# Antibody substitutions against a Paenibacillus ADP-ribose pyrophosphatase

The target, ADP-ribose pyrophosphatase from Paenibacillus: MIKEEQPHKYHVLARGVILTDNHLLVAHCIGMDNTFLPGGHVEFHESIRTSLYREINEELGLISEVGPYIGAVEAEHEDEGTYHQEINHIFITKLENADYRKNPESKESHLEFYWIPINEMDRHNLLPQPMRKIIENYINDVEGPFFESTFEEV

The starting antibody Fv, numbered sequentially along each chain: VH: EVKLEESGGGLVQAGGSMKLSCVASGFTFSDYLMNWVRQSPEKGLEWVAEIWRERSNYATHYAESVKGRFSISRDDSRSTVYLQMNNLRAEDTGIYYCTRMHPLGKNGEDYWGQGTSVTVSS VL: DIVLTQSPASLAVSPGQRATISCRPSESVSSDEIYFMNWFQQKPGQPPKLLIYAASKLESGVPARFTGSGSGTDFSLNIHPMEEDDIAMYFCQQSKLVHRTFGGGTKLEIK

Computed backbone of the complex, before any changes:
Amino acid sequence: MIKEEQPHKYHVLARGVILTDNHLLVAHCIGMDNTFLPGGHVEFHESIRTSLYREINEELGLISEVGPYIGAVEAEHEDEGTYHQEINHIFITKLENADYRKNPESKESHLEFYWIPINEMDRHNLLPQPMRKIIENYINDVEGPFFESTFEEV
Amino acid sequence: EVKLEESGGGLVQAGGSMKLSCVASGFTFSDYLMNWVRQSPEKGLEWVAEIWRERSNYATHYAESVKGRFSISRDDSRSTVYLQMNNLRAEDTGIYYCTRMHPLGKNGEDYWGQGTSVTVSS
Amino acid sequence: DIVLTQSPASLAVSPGQRATISCRPSESVSSDEIYFMNWFQQKPGQPPKLLIYAASKLESGVPARFTGSGSGTDFSLNIHPMEEDDIAMYFCQQSKLVHRTFGGGTKLEIK
């Protein structure tokens, strides 16, 4: 519950599930203890798919294919006294010539990217945590689209 | 007591080669991205090369002006970063600083060595 | 490459007064409300020293008379009150890209 007068922000994010040979590409802010899916904020005047394509190009210098939408994860967190609520729109995304034995090189100084085995999402602290369920459902051929939330449902 | 000590600079003729070393202490060296940054009166401060940590397969990055000629490497067991410089040109003349990237990556270089001077004569 | 245009090239300020240095990147160095602008101080015969990171946050041990501000393509470093110890070169730096770039520097002197 947001307390009155606490700073707060709402984020719309595009995220790519990039898979090859049972490995998932994750992003990591250097100095933090969690991982997350490649992508970022949706910009005004830009579709969600275009935002994901652009973010991957900016972060990795790579051309991607943004494929099927598989669902969304809503989440919340607090950072330095500011309350954040977000919606992550998730797409299957392909990188040309992906090889899990070679981590992509980052174009951005604060981000590193690496492949993790699909069964190690917990070990690598992939957040928001409900993201792990969506990815598991997809790879196990569960029919989508999926919606997950960090909030308790009524 | 973060300390970065460069060595290996000096005078070299154009087309020659030189290897710089930087010994680090006072921090867990293997956790940090490491850099070389150079300074000259004509070009000011110029980032030269960066080497990432083991998690990123020790990925290396170079300024366009040195790509193909310079090679950065590190030895985590000796807390040392190196810069191999080949086919040196007059414009490579300057003071070369070994630098540590801030723990949060995005915040630039939080510690700099004293620098080692490189002079490339023609 | 992101080019940083720093101004003025030289500035003389009386003690106790305010010094203001501008840095203008050729493209935005802010992303997702993260600011990739850093400021360095370099005294004669010394290496550069980090003063301010993330546009406005002071590095440990830096006096509060230094303040940074700005976003996008327009950043500034402010020193108030100016002290004799602040005589130095000042450089801005973008760290958004792995290929980092610096401004041309501003020489700050006592008037």

All structures were computer predictions, and every effect came from comparing modelled interfaces rather than from measurement.

## CDR-H2 and neighbouring loops

The first round substituted R to I at heavy-chain position 55 and E to G at light-chain position 33. Together they were predicted to be very harmful. In the parent sequence, R55 in CDR-H2 hydrogen-bonded to target H28 and the N103 backbone, formed a salt bridge with E112 and rested against Y114. E33 in CDR-L1 paired with target K9. Neither new residue could form a salt bridge, but the variant had no reliable binding pose, so the cause remained uncertain. The parent was kept.

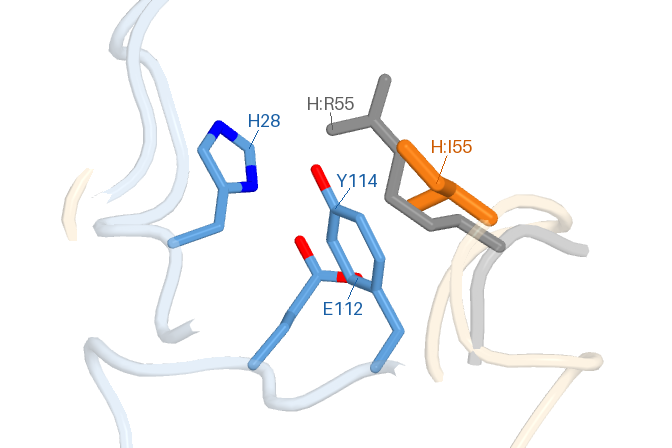
Heavy-chain R to I at position 55, with the old side chain in gray, the new one in orange and target H28, E112 and Y114 in blue. Here and below, any dashes link polar atoms that lie close in one sampled model; some don't hold up in repeat predictions, and the text doesn't count them.

Round 2 made two heavy-chain substitutions, W to R at position 52 and G to D at position 105, and the modelled interaction got stronger. W52 had lain against target I30, S106, L111 and E112. R52 instead hydrogen-bonded to the backbone of E108, S109 and L111. Arginine can donate hydrogen bonds to several carbonyls at once, which probably suited this stretch of the target, although heavy-chain R55 lost its salt bridge. Position 105 in CDR-H3 went from grazing the target to making no consistent contact, and its contribution was unclear. Both substitutions entered the parent sequence.

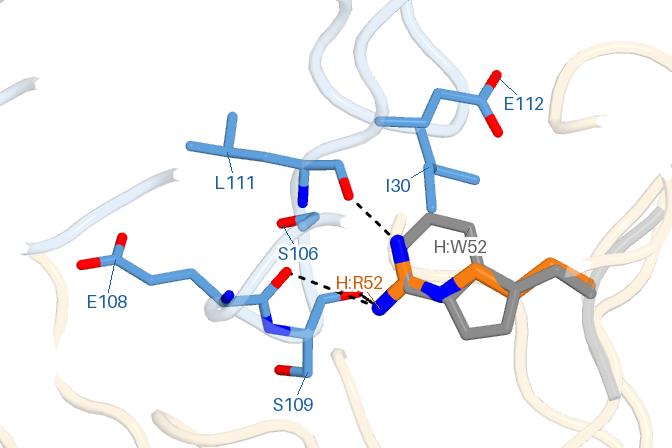
Heavy-chain W to R at position 52, beside target I30, S106, E108, S109, L111 and E112.

In round 3, the heavy chain received L to Q at position 33, S to L at position 56 and P to Q at position 103. The set was expected to reduce affinity sharply and was discarded. L33 in CDR-H1 had packed against target I30, S56 had hydrogen-bonded to E112, and P103 had brushed I30 and G31. Leucine lacks serine's hydroxyl and needs more room, but with no dependable pose for the variant, no single substitution could be blamed.

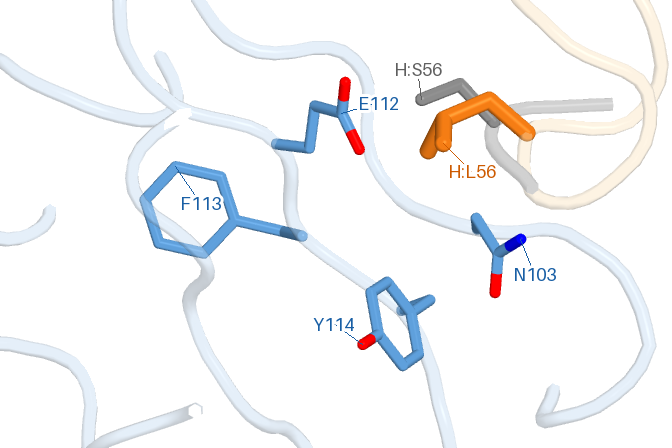
Heavy-chain S to L at position 56, near target N103, E112, F113 and Y114.

## The CDR3 loops

Round 4 substituted K to N at position 96 and L to Q at position 97 of the light chain. The modelled interaction became far weaker, with no trustworthy pose, so the parent stayed. K96 had formed a backbone-to-backbone hydrogen bond with target S109, while L97 only skimmed K107 and S109. Any residue has a backbone, but side chains influence where it lies, so the pair may have disturbed the shape of CDR-L3.

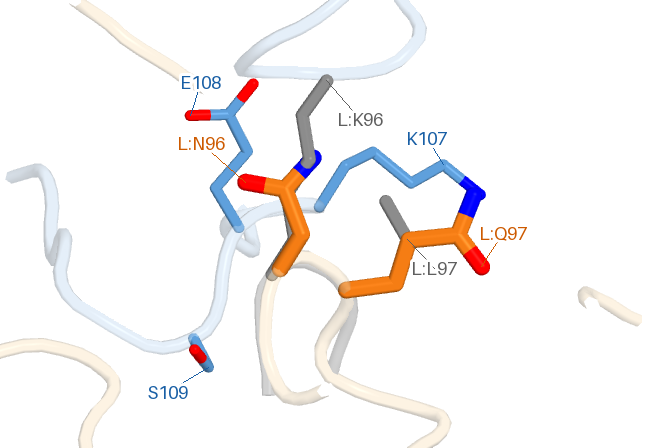
Light-chain K to N at position 96 and L to Q at position 97, overlaid on the earlier pose with target K107, E108 and S109.

H to K at heavy-chain position 102, in round 5, was expected to enhance affinity and was carried forward. Neither residue touched the target consistently, but nearby heavy-chain L104 gained packing against target M32. The benefit may have been indirect, through a shift in CDR-H3.

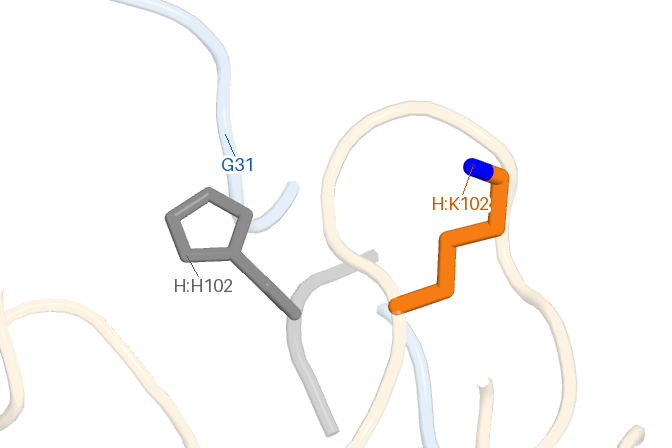
Heavy-chain H to K at position 102, with target G31.

## Heavy-chain positions 52 to 57 and CDR-H3

Round 6 combined R to W at position 52 with R to I at position 55, both in the heavy chain. This was expected to hurt badly. W52 packed against target I30, S106, S109, L111 and E112, but gave up arginine's hydrogen bonds to the S109 and L111 backbone. I55 kept the packing against Y114 and traded the bond to H28 for a backbone hydrogen bond with N103. Heavy-chain S56 also lost its bond to E112. The extra packing apparently could not replace the polar contacts, and the parent was retained.

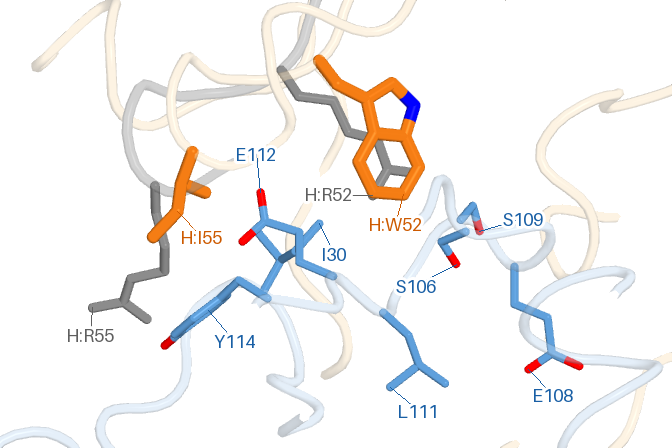
Heavy-chain R to W at position 52 and R to I at position 55, among target I30, S106, E108, S109, L111, E112 and Y114.

Round 7 paired heavy-chain R to W at position 52 with heavy-chain N to D at position 57, and the modelled interaction got much weaker. Tryptophan again replaced backbone hydrogen bonds with packing, while position 57 only brushed the target around N103 before and after. New bonds from heavy-chain P103 and N107 to the backbone of target G31 and S109, respectively, did not rescue the variant, which was dropped. W52 was the substitution shared with round 6, making it the likeliest cause.

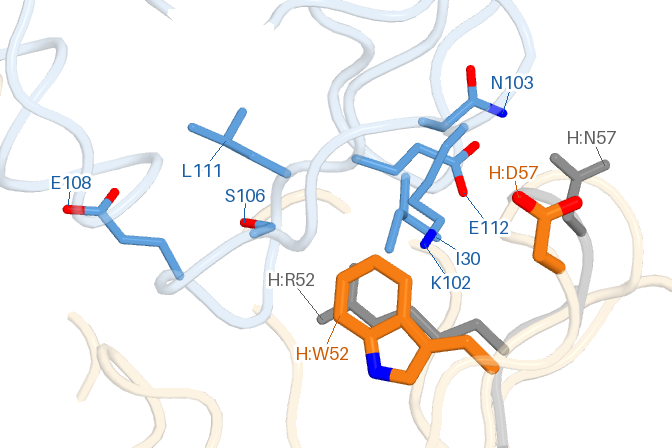
Heavy-chain R to W at position 52 and N to D at position 57, with target I30, K102, N103, S106, E108, L111 and E112.

In round 8, heavy-chain R to I at position 55 came with heavy-chain P to T at position 103. The pair was predicted to be very helpful and joined the parent sequence. I55 again lost the bond to target H28, lay against Y114 and made a backbone hydrogen bond with N103. T103 packed against I30, which proline had only grazed. Heavy-chain A59 settled against target E105 and light-chain S31 bonded to E108, although heavy-chain S56 lost its bond to E112.

Neither substitution could be credited alone. Still, both earlier variants carrying I55 had W52, whereas this one had R52, so the value of isoleucine seemed to depend on the surrounding sequence.

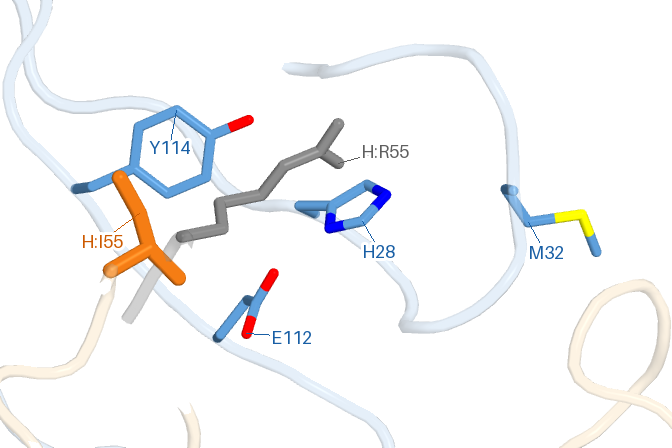
Heavy-chain R to I at position 55, near target H28, M32, E112 and Y114.

## Positions in CDR-L1 and CDR-H3

Round 9 substituted V to I at light-chain position 29, which was expected to reduce affinity. Neither residue made a lasting target contact, but light-chain D32 now lay close to target E59. The larger side chain may have nudged CDR-L1 toward this like charge, though that was a tentative explanation. V29 stayed.

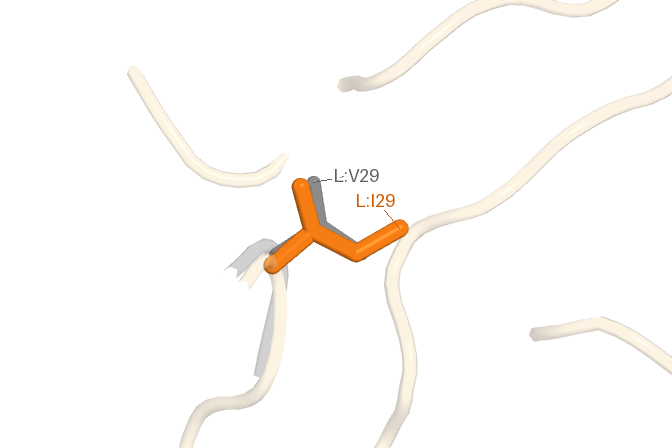
Light-chain V to I at position 29, with no target residue close enough to draw.

The modelled interaction weakened with K to H at heavy-chain position 106 in round 10. Neither side chain held a target contact. Elsewhere, light-chain S31 lost its bond to target E108 and light-chain D32 approached E59, while heavy-chain S56 regained its bond to E112 and light-chain E33 packed against K9. These mixed changes gave no clear explanation. The parent kept K106.

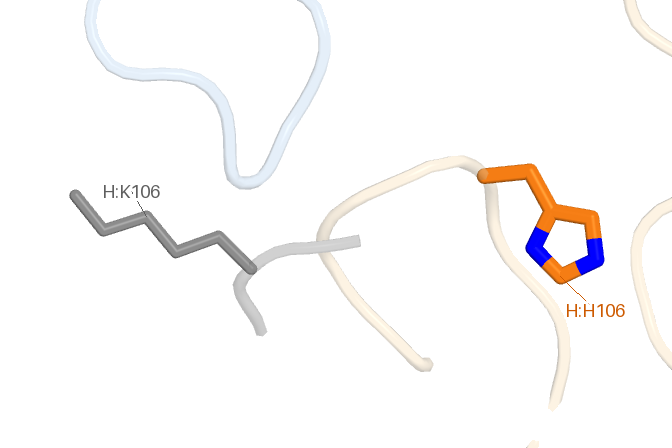
Heavy-chain K to H at position 106, with the old binder overlaid on the new pose and no target residue close enough to draw.

## Across the heavy-chain loops

Round 11 made three heavy-chain substitutions: L to N at position 33, N to D at position 57 and M to F at position 101. They were expected to help, and all were carried forward. N33 largely gave up leucine's packing against target I30, and position 101 had no consistent contact either way. D57 hydrogen-bonded to the backbone of target N103, which asparagine had merely brushed.

A carboxylate is a good acceptor for a backbone NH, so this bond was a plausible contributor, though its effect was not isolated. D57 had not formed it alongside W52 in round 7. Light-chain D32 also approached target E59 here, so that proximity did not prevent a predicted gain.

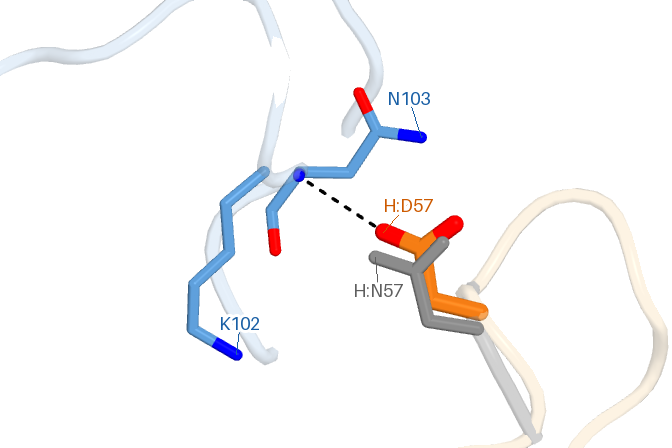
Heavy-chain N to D at position 57, beside target K102 and N103.

## Around target E108, E112 and E80

S to T at light-chain position 31, in round 12, was predicted to be harmless but no improvement. Serine's hydrogen bond to target E108 gave way to packing by threonine, and light-chain D32 came near the same glutamate. The packing may have offset the lost bond. The parent was unchanged.

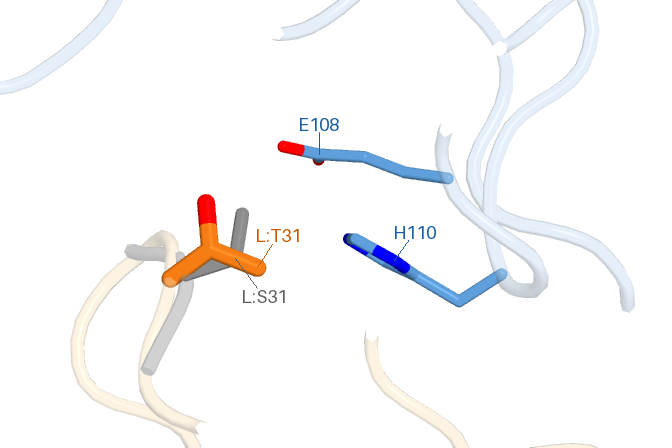
Light-chain S to T at position 31, with target E108 and H110.

Round 13 combined heavy-chain I to Q at position 55 and S to G at position 56 with light-chain S to A at position 31. The modelled interaction stayed about as strong, and the variant was not adopted. Q55 packed against target E112 in place of isoleucine's contacts with N103 and Y114. G56 and A31 lost the parent's hydrogen bonds to E112 and E108, respectively. Meanwhile, heavy-chain D57 switched from the backbone of target N103 to its side chain, and light-chain E33 packed against H11. The lost contacts were evidently either minor or compensated.

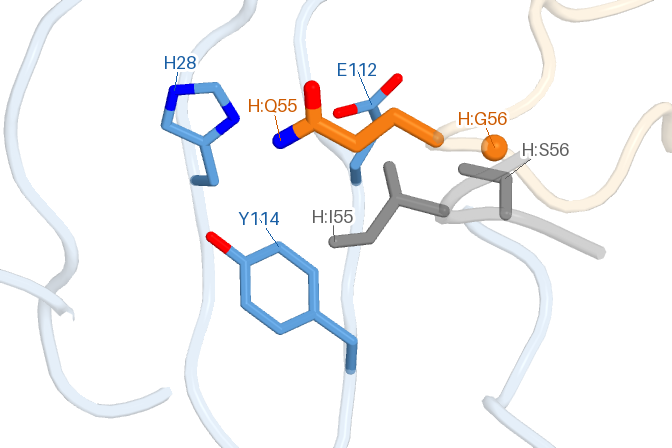
Heavy-chain I to Q at position 55 and S to G at position 56, near target H28, E112 and Y114.

Round 14 substituted K to E at light-chain position 57 in CDR-L2, with essentially no expected effect on affinity. A salt bridge with target E80 became a pairing of like charges. The contacts did not explain this tolerance, although water can screen exposed charges. K57 was kept.

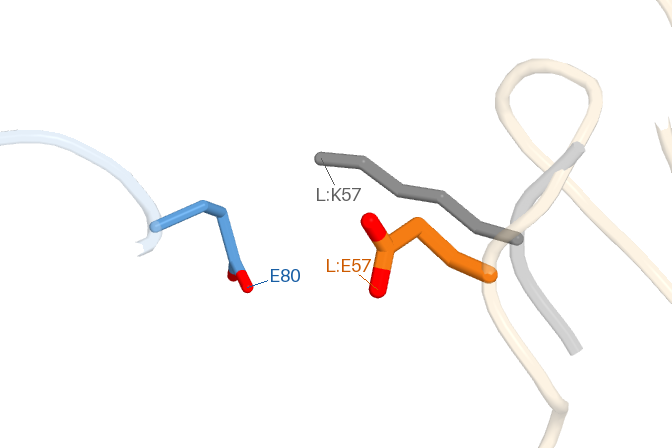
Light-chain K to E at position 57, beside target E80.

## What the predictions favored

The best design came from round 11, with a confidently modelled interface and a far stronger predicted interaction than the starting antibody.

Its sequence: VH: EVKLEESGGGLVQAGGSMKLSCVASGFTFSDYNMNWVRQSPEKGLEWVAEIRREISDYATHYAESVKGRFSISRDDSRSTVYLQMNNLRAEDTGIYYCTRFKTLDKNGEDYWGQGTSVTVSS VL: DIVLTQSPASLAVSPGQRATISCRPSESVSSDEIYFMNWFQQKPGQPPKLLIYAASKLESGVPARFTGSGSGTDFSLNIHPMEEDDIAMYFCQQSKLVHRTFGGGTKLEIK

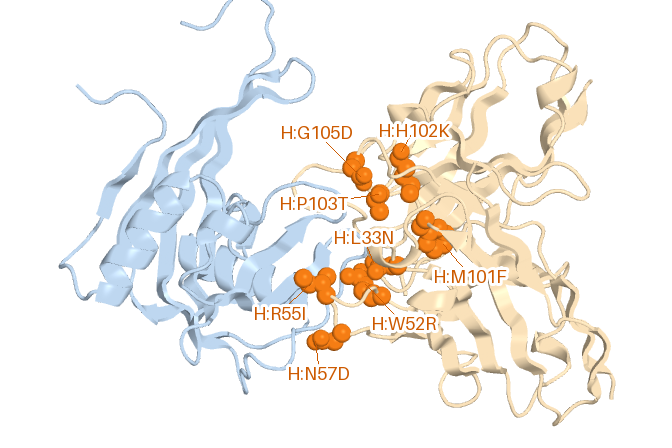
The final complex, with the target in pale blue, the binder in pale orange and side chains that differ from the start as orange spheres.

The predictions favored a binder that hydrogen-bonded to the target's backbone from N103 to L111. The best-supported choice was a long, positively charged donor, R52 in the heavy chain, reaching E108, S109 and L111. The favored heavy chain also had an acceptor, D57, at target N103, and branched side chains, I55 and T103, against Y114 and I30, though each arrived with other substitutions. Heavy-chain K102 was preferred to histidine without a direct contact. Heavy-chain R53 paired with target E112, light-chain E33 paired with K9, and the backbone of light-chain S95, K96 and V98 held target S109 and K107; these were retained but never tested singly.

The predictions argued against returning to W52 in the heavy chain, changing light-chain K96 and L97 together to N and Q, and introducing light-chain I29 or heavy-chain H106. Light-chain positions 31 and 57 were more forgiving, a reminder that a visible hydrogen bond or salt bridge did not always add predicted affinity.